# Reading a nanobody interface on a halobacterial protein

The surface that this nanobody covered was an acidic patch of a halobacterial output domain-containing protein, where a tryptophan-bearing loop ran beside helices. Every structure and outcome we will discuss was computed, and none was checked at the bench.

Target: MSSAVDSAADRPTHHLHHDWSGEEWASDRIVQAIAEYENEHLEDLPPLSNSINPEAIDSAFESTDGSAGKAGCITFSYYGYTVLVQSTGQILIKKN

Starting nanobody: AVQLQASGGGFVQPGGSLRLSCAASGFTISSSSMGWFRQAPGKEREFVSSIRSVTGVTNYADSVKGRFTISRDNSKNTVYLQMNSLRAEDTATYYCAKVGGKSEGEPADYWGQGTQVTVSS

Computed backbone of the complex, before any changes:
Amino acid sequence: MSSAVDSAADRPTHHLHHDWSGEEWASDRIVQAIAEYENEHLEDLPPLSNSINPEAIDSAFESTDGSAGKAGCITFSYYGYTVLVQSTGQILIKKN
Amino acid sequence: AVQLQASGGGFVQPGGSLRLSCAASGFTISSSSMGWFRQAPGKEREFVSSIRSVTGVTNYADSVKGRFTISRDNSKNTVYLQMNSLRAEDTATYYCAKVGGKSEGEPADYWGQGTQVTVSS
């Protein structure tokens, strides 16, 4: 049923909470989540690097030079999804 | 149990090539970052290369950049190291390991026996 509905209002927004201090990379979690939403194997998805540098996501809000970590967000498109990554660790993923 | 078996080593002349294989069992390599390490006699084990589990982001020690290529084949649960333009200083026992996320270089519970690469004229 859900596959037959193509209205943007009906498409779910997926929520991830990412711990920047944890052992996982946010970029890895985003790709893995989208593979799960599509019921596809990771190797069947295009490289994330075609859409955005994964390392840019993973380092975007870190403090590396004595400055405080940046507040803000990053938005990009990947595999038909719009992804919003917030400095708080909230990640929103919605199919376009 | 987690097992890692490196293979494909051998004796090769300088400038030659070898392809190492690391077969994994007890876990799925697509869910883990994987790395190659090497240890020459009398030296500490050193990082060679890694590949992230999901994004496939690769990293290389400066001494091997441009000569070595890490890759994986998820259908065979195997990680590879293509070593080109080999030099005498690449002589070592090569080990593969599961690498923790941001703690790259963290040793796995089991390294296996490794595979010997000898580069000599």

We number residues sequentially along each chain, without antibody conventions. At the start, the nanobody's CDR2 lay mainly against the target's helices, while CDR3 met the loop from W20 to W25. Each mutant was made from the best design so far, our baseline.

## T55→H

We began in CDR2, where T55 touched the target's S27, D28 and P54 and hydrogen-bonded to D28 through both backbone and side chain. With histidine, the modelled interaction got much weaker. No reliable pose emerged, perhaps because a ring could not fit where the small hydroxyl had reached D28.

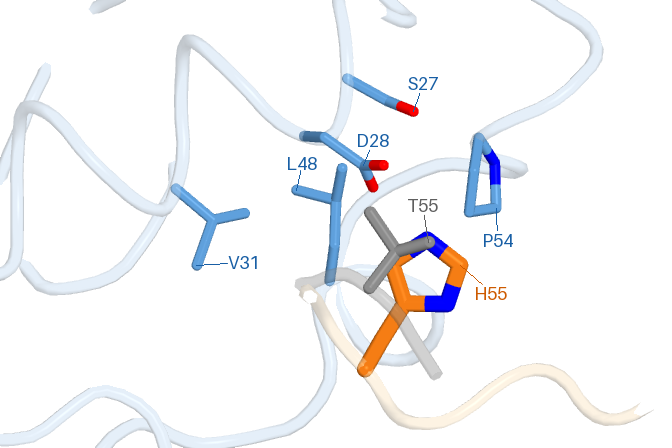
T55→H is shown near S27, D28 and P54, with the old side chain gray, the new one orange and target residues blue. Here and below, any dashes link polar atoms that lie close in one sampled model; a bond that most other predictions lack is treated as absent in the text.

## R52→Q, V54→E and K102→R

R52 lay against the target's W25, hydrogen-bonded to S27 and formed a salt bridge with D58. V54 touched target residues D28, V31, Q32 and L42, while K102 engaged W20, E23 and W25. Together, the substitutions were expected to hurt badly, and the nanobody's placement became uncertain. Removing a positive charge and adding a negative one probably suited this acidic surface poorly, though no single substitution could be blamed.

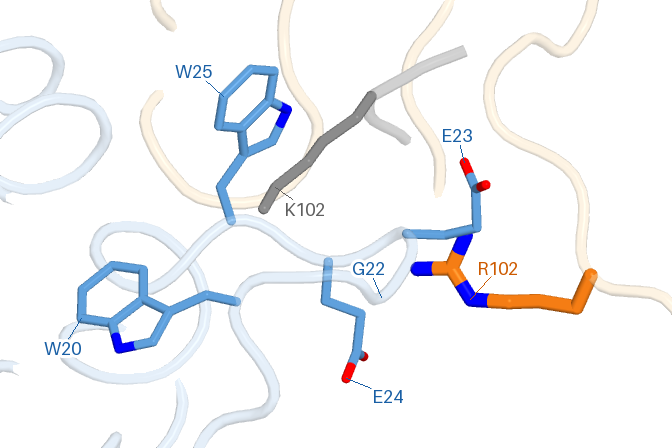
K102→R is overlaid on the baseline pose near target W20, E23 and W25.

## G56→L, G101→A and K102→N

G56 had no stable contact, G101 grazed the target's E23 and W25, and K102 hydrogen-bonded to W20 and E23 while resting on W25. The modelled interaction got stronger, and this mutant became the baseline.

A101 made a backbone-to-backbone hydrogen bond with target E23 and nestled against E23, E24 and W25. N102 hydrogen-bonded to the backbone of W20, S21 and G22, and the nanobody's S33 now touched W25. L56 found no steady partner. A methyl group and a short amide plausibly fitted the loop well, but this mutant alone could not divide the credit.

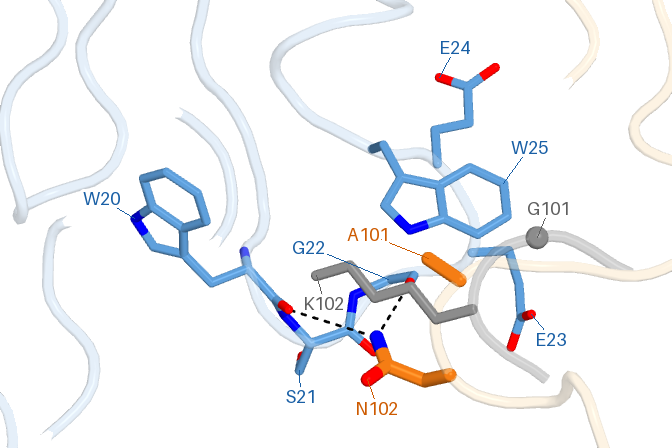
K102→N and G101→A appear beside the target's W20 through W25.

## T55→K

Lysine next replaced the threonine that hydrogen-bonded to target D28. This was expected to hurt severely, and it left no trustworthy pose. A positive charge might seem attractive beside aspartate, but the lysine and histidine results both suggested that compact shape mattered here.

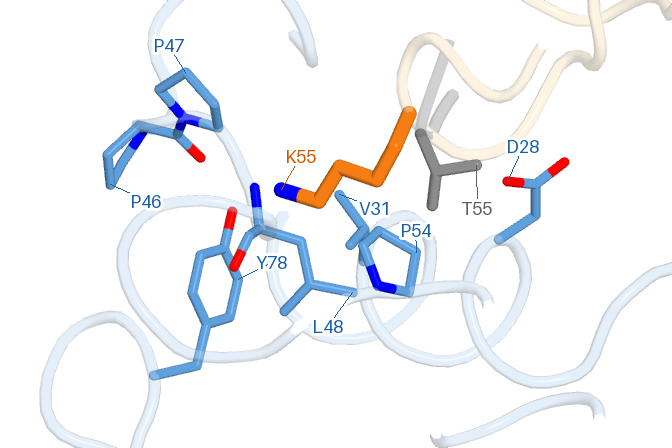
T55→K is overlaid on the baseline pose near target D28, L48 and P54.

## A101→G

A101, resting against the target's E23, E24 and W25, went back to glycine. The modelled interaction weakened sharply, with no dependable pose. That isolated the methyl group's value in this baseline, where it probably provided packing and restrained the backbone.

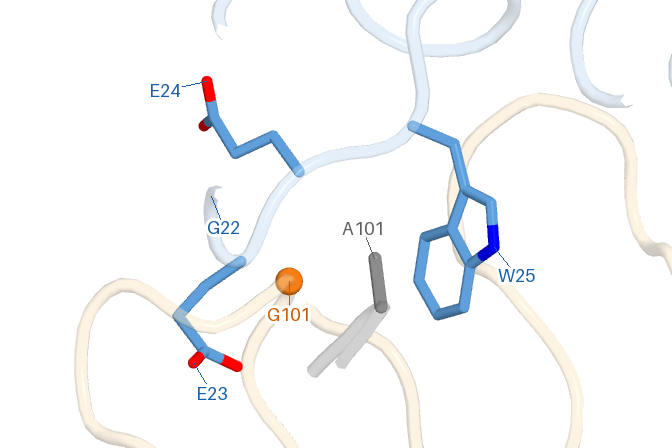
A101→G is overlaid on the baseline pose beside target G22 through W25.

## S30→F

In CDR1, S30 only brushed the target's L42. Phenylalanine left the predicted interaction about the same and was not kept. The ring made no lasting contact, apparently finding nothing to settle against.

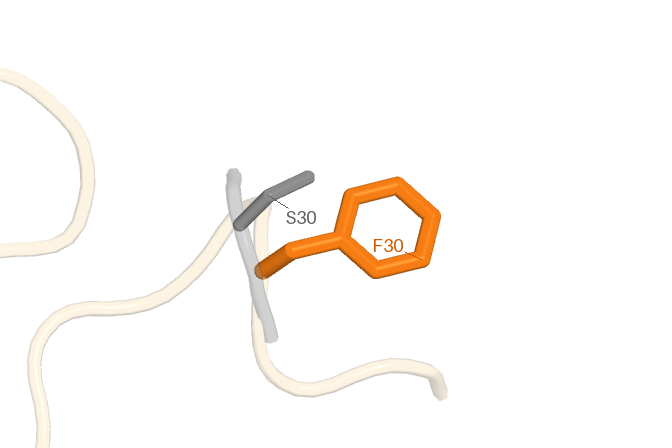
S30→F is shown with no target residue close enough to draw.

## A101→E

Here glutamate replaced the alanine lying against target E23, E24 and W25. The modelled interaction became far weaker, and the pose was unresolved. A larger, negative side chain beside two glutamates could have brought both crowding and repulsion.

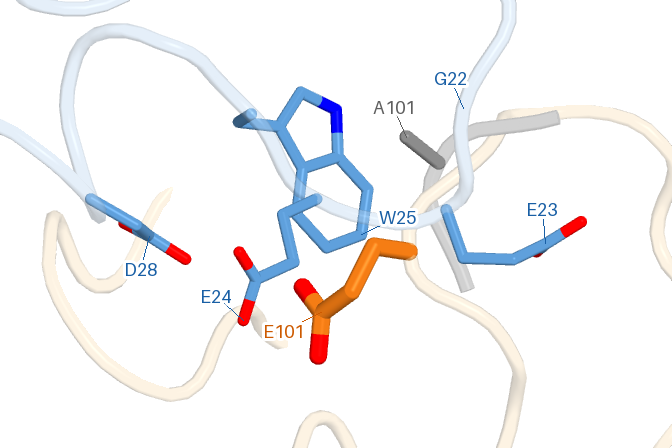
A101→E is overlaid on the baseline pose near target E23, E24 and W25.

## S31→D

S31, in CDR1, had no regular partner on the target. Aspartate was expected to help, and it joined the baseline. D31 made no steady contact either. Elsewhere, V54 regained packing against target Q32, while A101 and N102 lost theirs against E24 and S21, respectively. These shifts did not explain the gain.

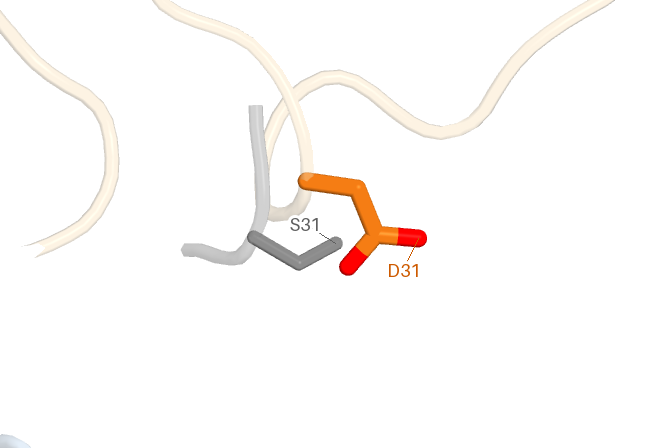
S31→D is shown with no target residue in drawing range.

## A108→L

Leucine replaced A108, a CDR3 residue without a stable target contact. The modelled interaction hardly changed, so alanine stayed. L108 reached target E23, and A101 added a hydrogen bond to that residue, but the extra contacts brought no evident benefit.

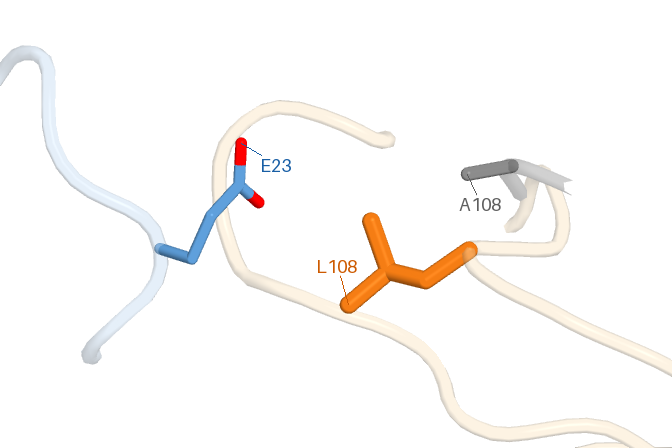
A108→L appears beside target E23.

## A101→S

Serine added a hydroxyl to A101, which touched the target's E23 and W25. The result was a much weaker modelled interaction. S101 kept the backbone bond to E23 and gained a bond to G22, but N102 lost its bonds to target W20 and G22, and S103 lost its side-chain bond to E23. The hydroxyl may have competed with its neighbours, disturbing an arrangement that alanine supported.

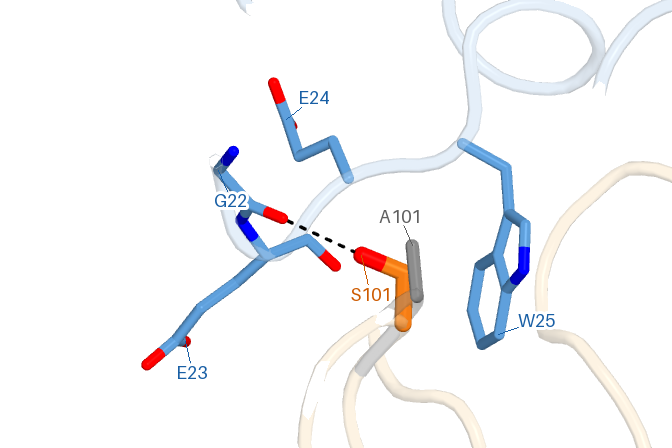
A101→S appears beside target G22 through W25.

## R52→M

Back in CDR2, R52 now lay against target W25 and D28, still bonding to S27 and pairing with D58. Methionine was expected to hurt greatly. No clear pose remained, plausibly because this long but neutral side chain could not replace arginine's polar contacts.

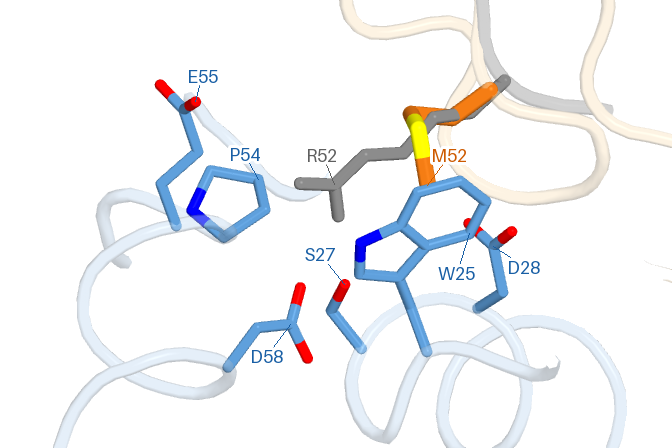
R52→M is overlaid on the baseline pose near target W25, S27 and D58.

## R52→K

Lysine offered another positive side chain where R52 paired with target D58. The modelled interaction got far weaker, without a convincing pose. Charge alone therefore seemed insufficient: arginine's flat guanidinium can donate hydrogen bonds over a wider span than lysine's amine.

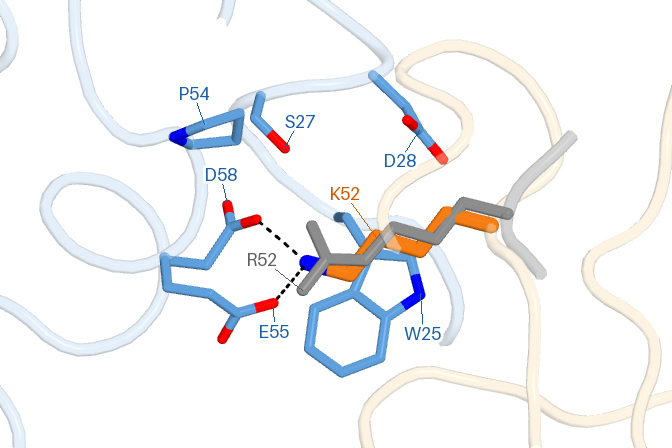
R52→K appears among target W25, S27, D28 and D58.

## R52→L

Leucine put a branched hydrocarbon where R52 met the target's W25, S27 and D58. It was expected to hurt heavily, and the complex could not be modelled with confidence. As with methionine, hydrophobic packing apparently could not stand in for arginine's reach and bonding.

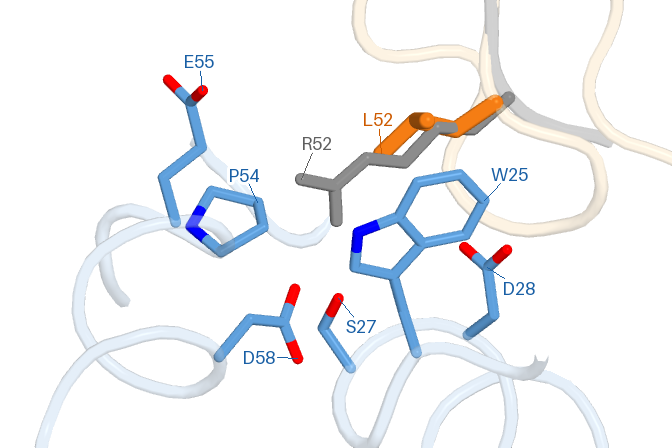
R52→L is overlaid on the baseline pose near target W25, S27 and D58.

## S32→A, S33→A and A101→G

S32 had no steady contact, S33 touched target W25, and A101 touched E23 and W25. With all three replaced, the modelled interaction weakened greatly and the pose was uncertain. Glycine at 101 had already been damaging alone, so it might have accounted for this without either serine contributing.

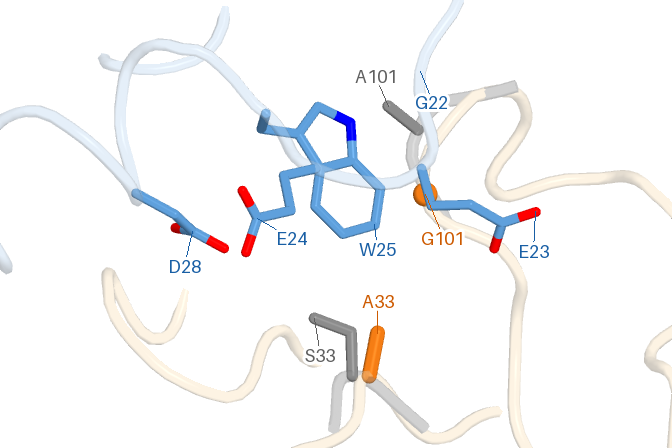
A101→G and S33→A appear near target E23, W25 and D28.

## N102→K

N102, hydrogen-bonded to the target backbone at W20, S21 and G22, reverted to lysine. This made the modelled interaction much weaker. K102 lay along G22 through W25 and kept the bonds to W20 and G22, but missed S21. It took over the E23 backbone bond from A101, which bonded to W25 instead. Meanwhile, S33 lost its packing against target W25, and R52 against D28. The longer chain seemed to gain its contacts at its neighbours' expense.

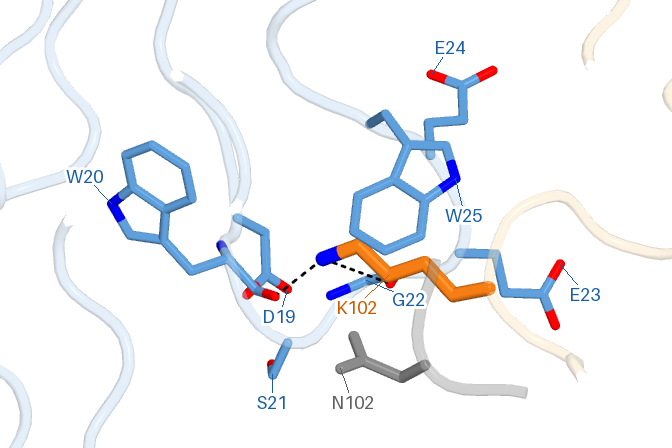
N102→K appears alongside target D19 through W25.

## R52→G, S103→Y and E104→T

R52 held the salt bridge to target D58, S103 hydrogen-bonded to E23, and E104 skimmed W25. The combination was expected to hurt substantially, and it gave no reliable pose. Losing arginine was a likely cause, leaving the other two substitutions hard to judge.

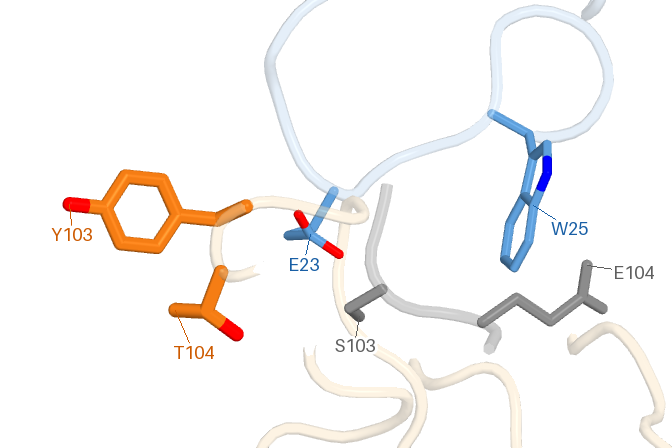
S103→Y and E104→T are overlaid on the baseline pose near target E23 and W25.

## G105→Y

Tyrosine replaced G105, a CDR3 residue with no consistent target contact. The modelled interaction strengthened, and the substitution was carried forward. Y105 had no steady partner itself, but the neighbouring E104 now rested against target W25. Replacing a flexible glycine may have favored a useful loop shape.

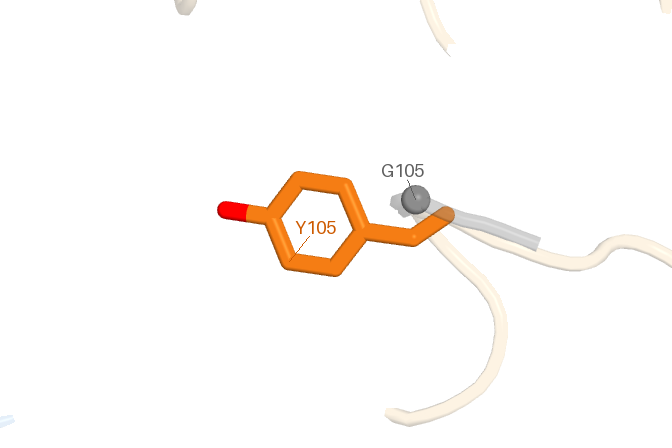
G105→Y is shown with no target residue near enough to include.

## S33→A

S33, which touched target W25, became alanine. The predicted interaction was essentially unchanged, and serine stayed. A33 still met W25, although E104 lost that contact, so the hydroxyl appeared dispensable.

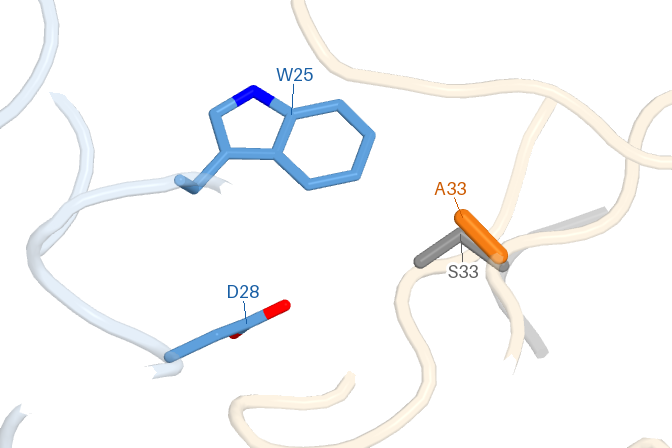
S33→A appears beside target W25 and D28.

## What the predictions favored

The best design carried S31→D, G56→L, G101→A, K102→N and G105→Y. Its modelled interaction was far stronger than the starting nanobody's, with moderate confidence in the interface.

Final nanobody: AVQLQASGGGFVQPGGSLRLSCAASGFTISDSSMGWFRQAPGKEREFVSSIRSVTLVTNYADSVKGRFTISRDNSKNTVYLQMNSLRAEDTATYYCAKVGANSEYEPADYWGQGTQVTVSS

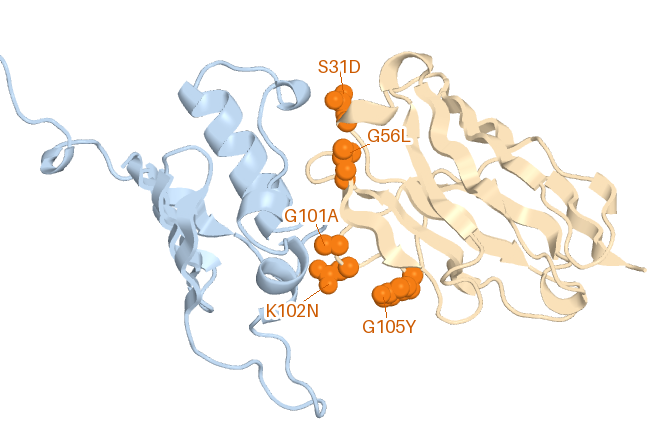
The whole final complex shows the target in pale blue, the nanobody in pale orange and the changed side chains as orange spheres.

Against the helices, the predictions favored arginine at nanobody position 52, linking the target's W25, S27 and D58, and a compact threonine at 55, bonding to D28. The nanobody's V54 and V57 supplied nearby packing, though neither was varied alone.

Against the loop, they favored alanine at 101 and asparagine at 102, which together followed the target's backbone, with S103 bonding to target E23. Either serine or alanine at 33 could meet W25. The nanobody's D31 and Y105 were expected to help, presumably indirectly.

The predictions argued against replacing R52, even with lysine, and against bulky residues at 55, glycine, serine or glutamate at 101, and lysine at 102 beside A101. Acidic as it was, this surface seemed to reward closely fitted side chains and well-placed hydrogen bonds more than added positive charge.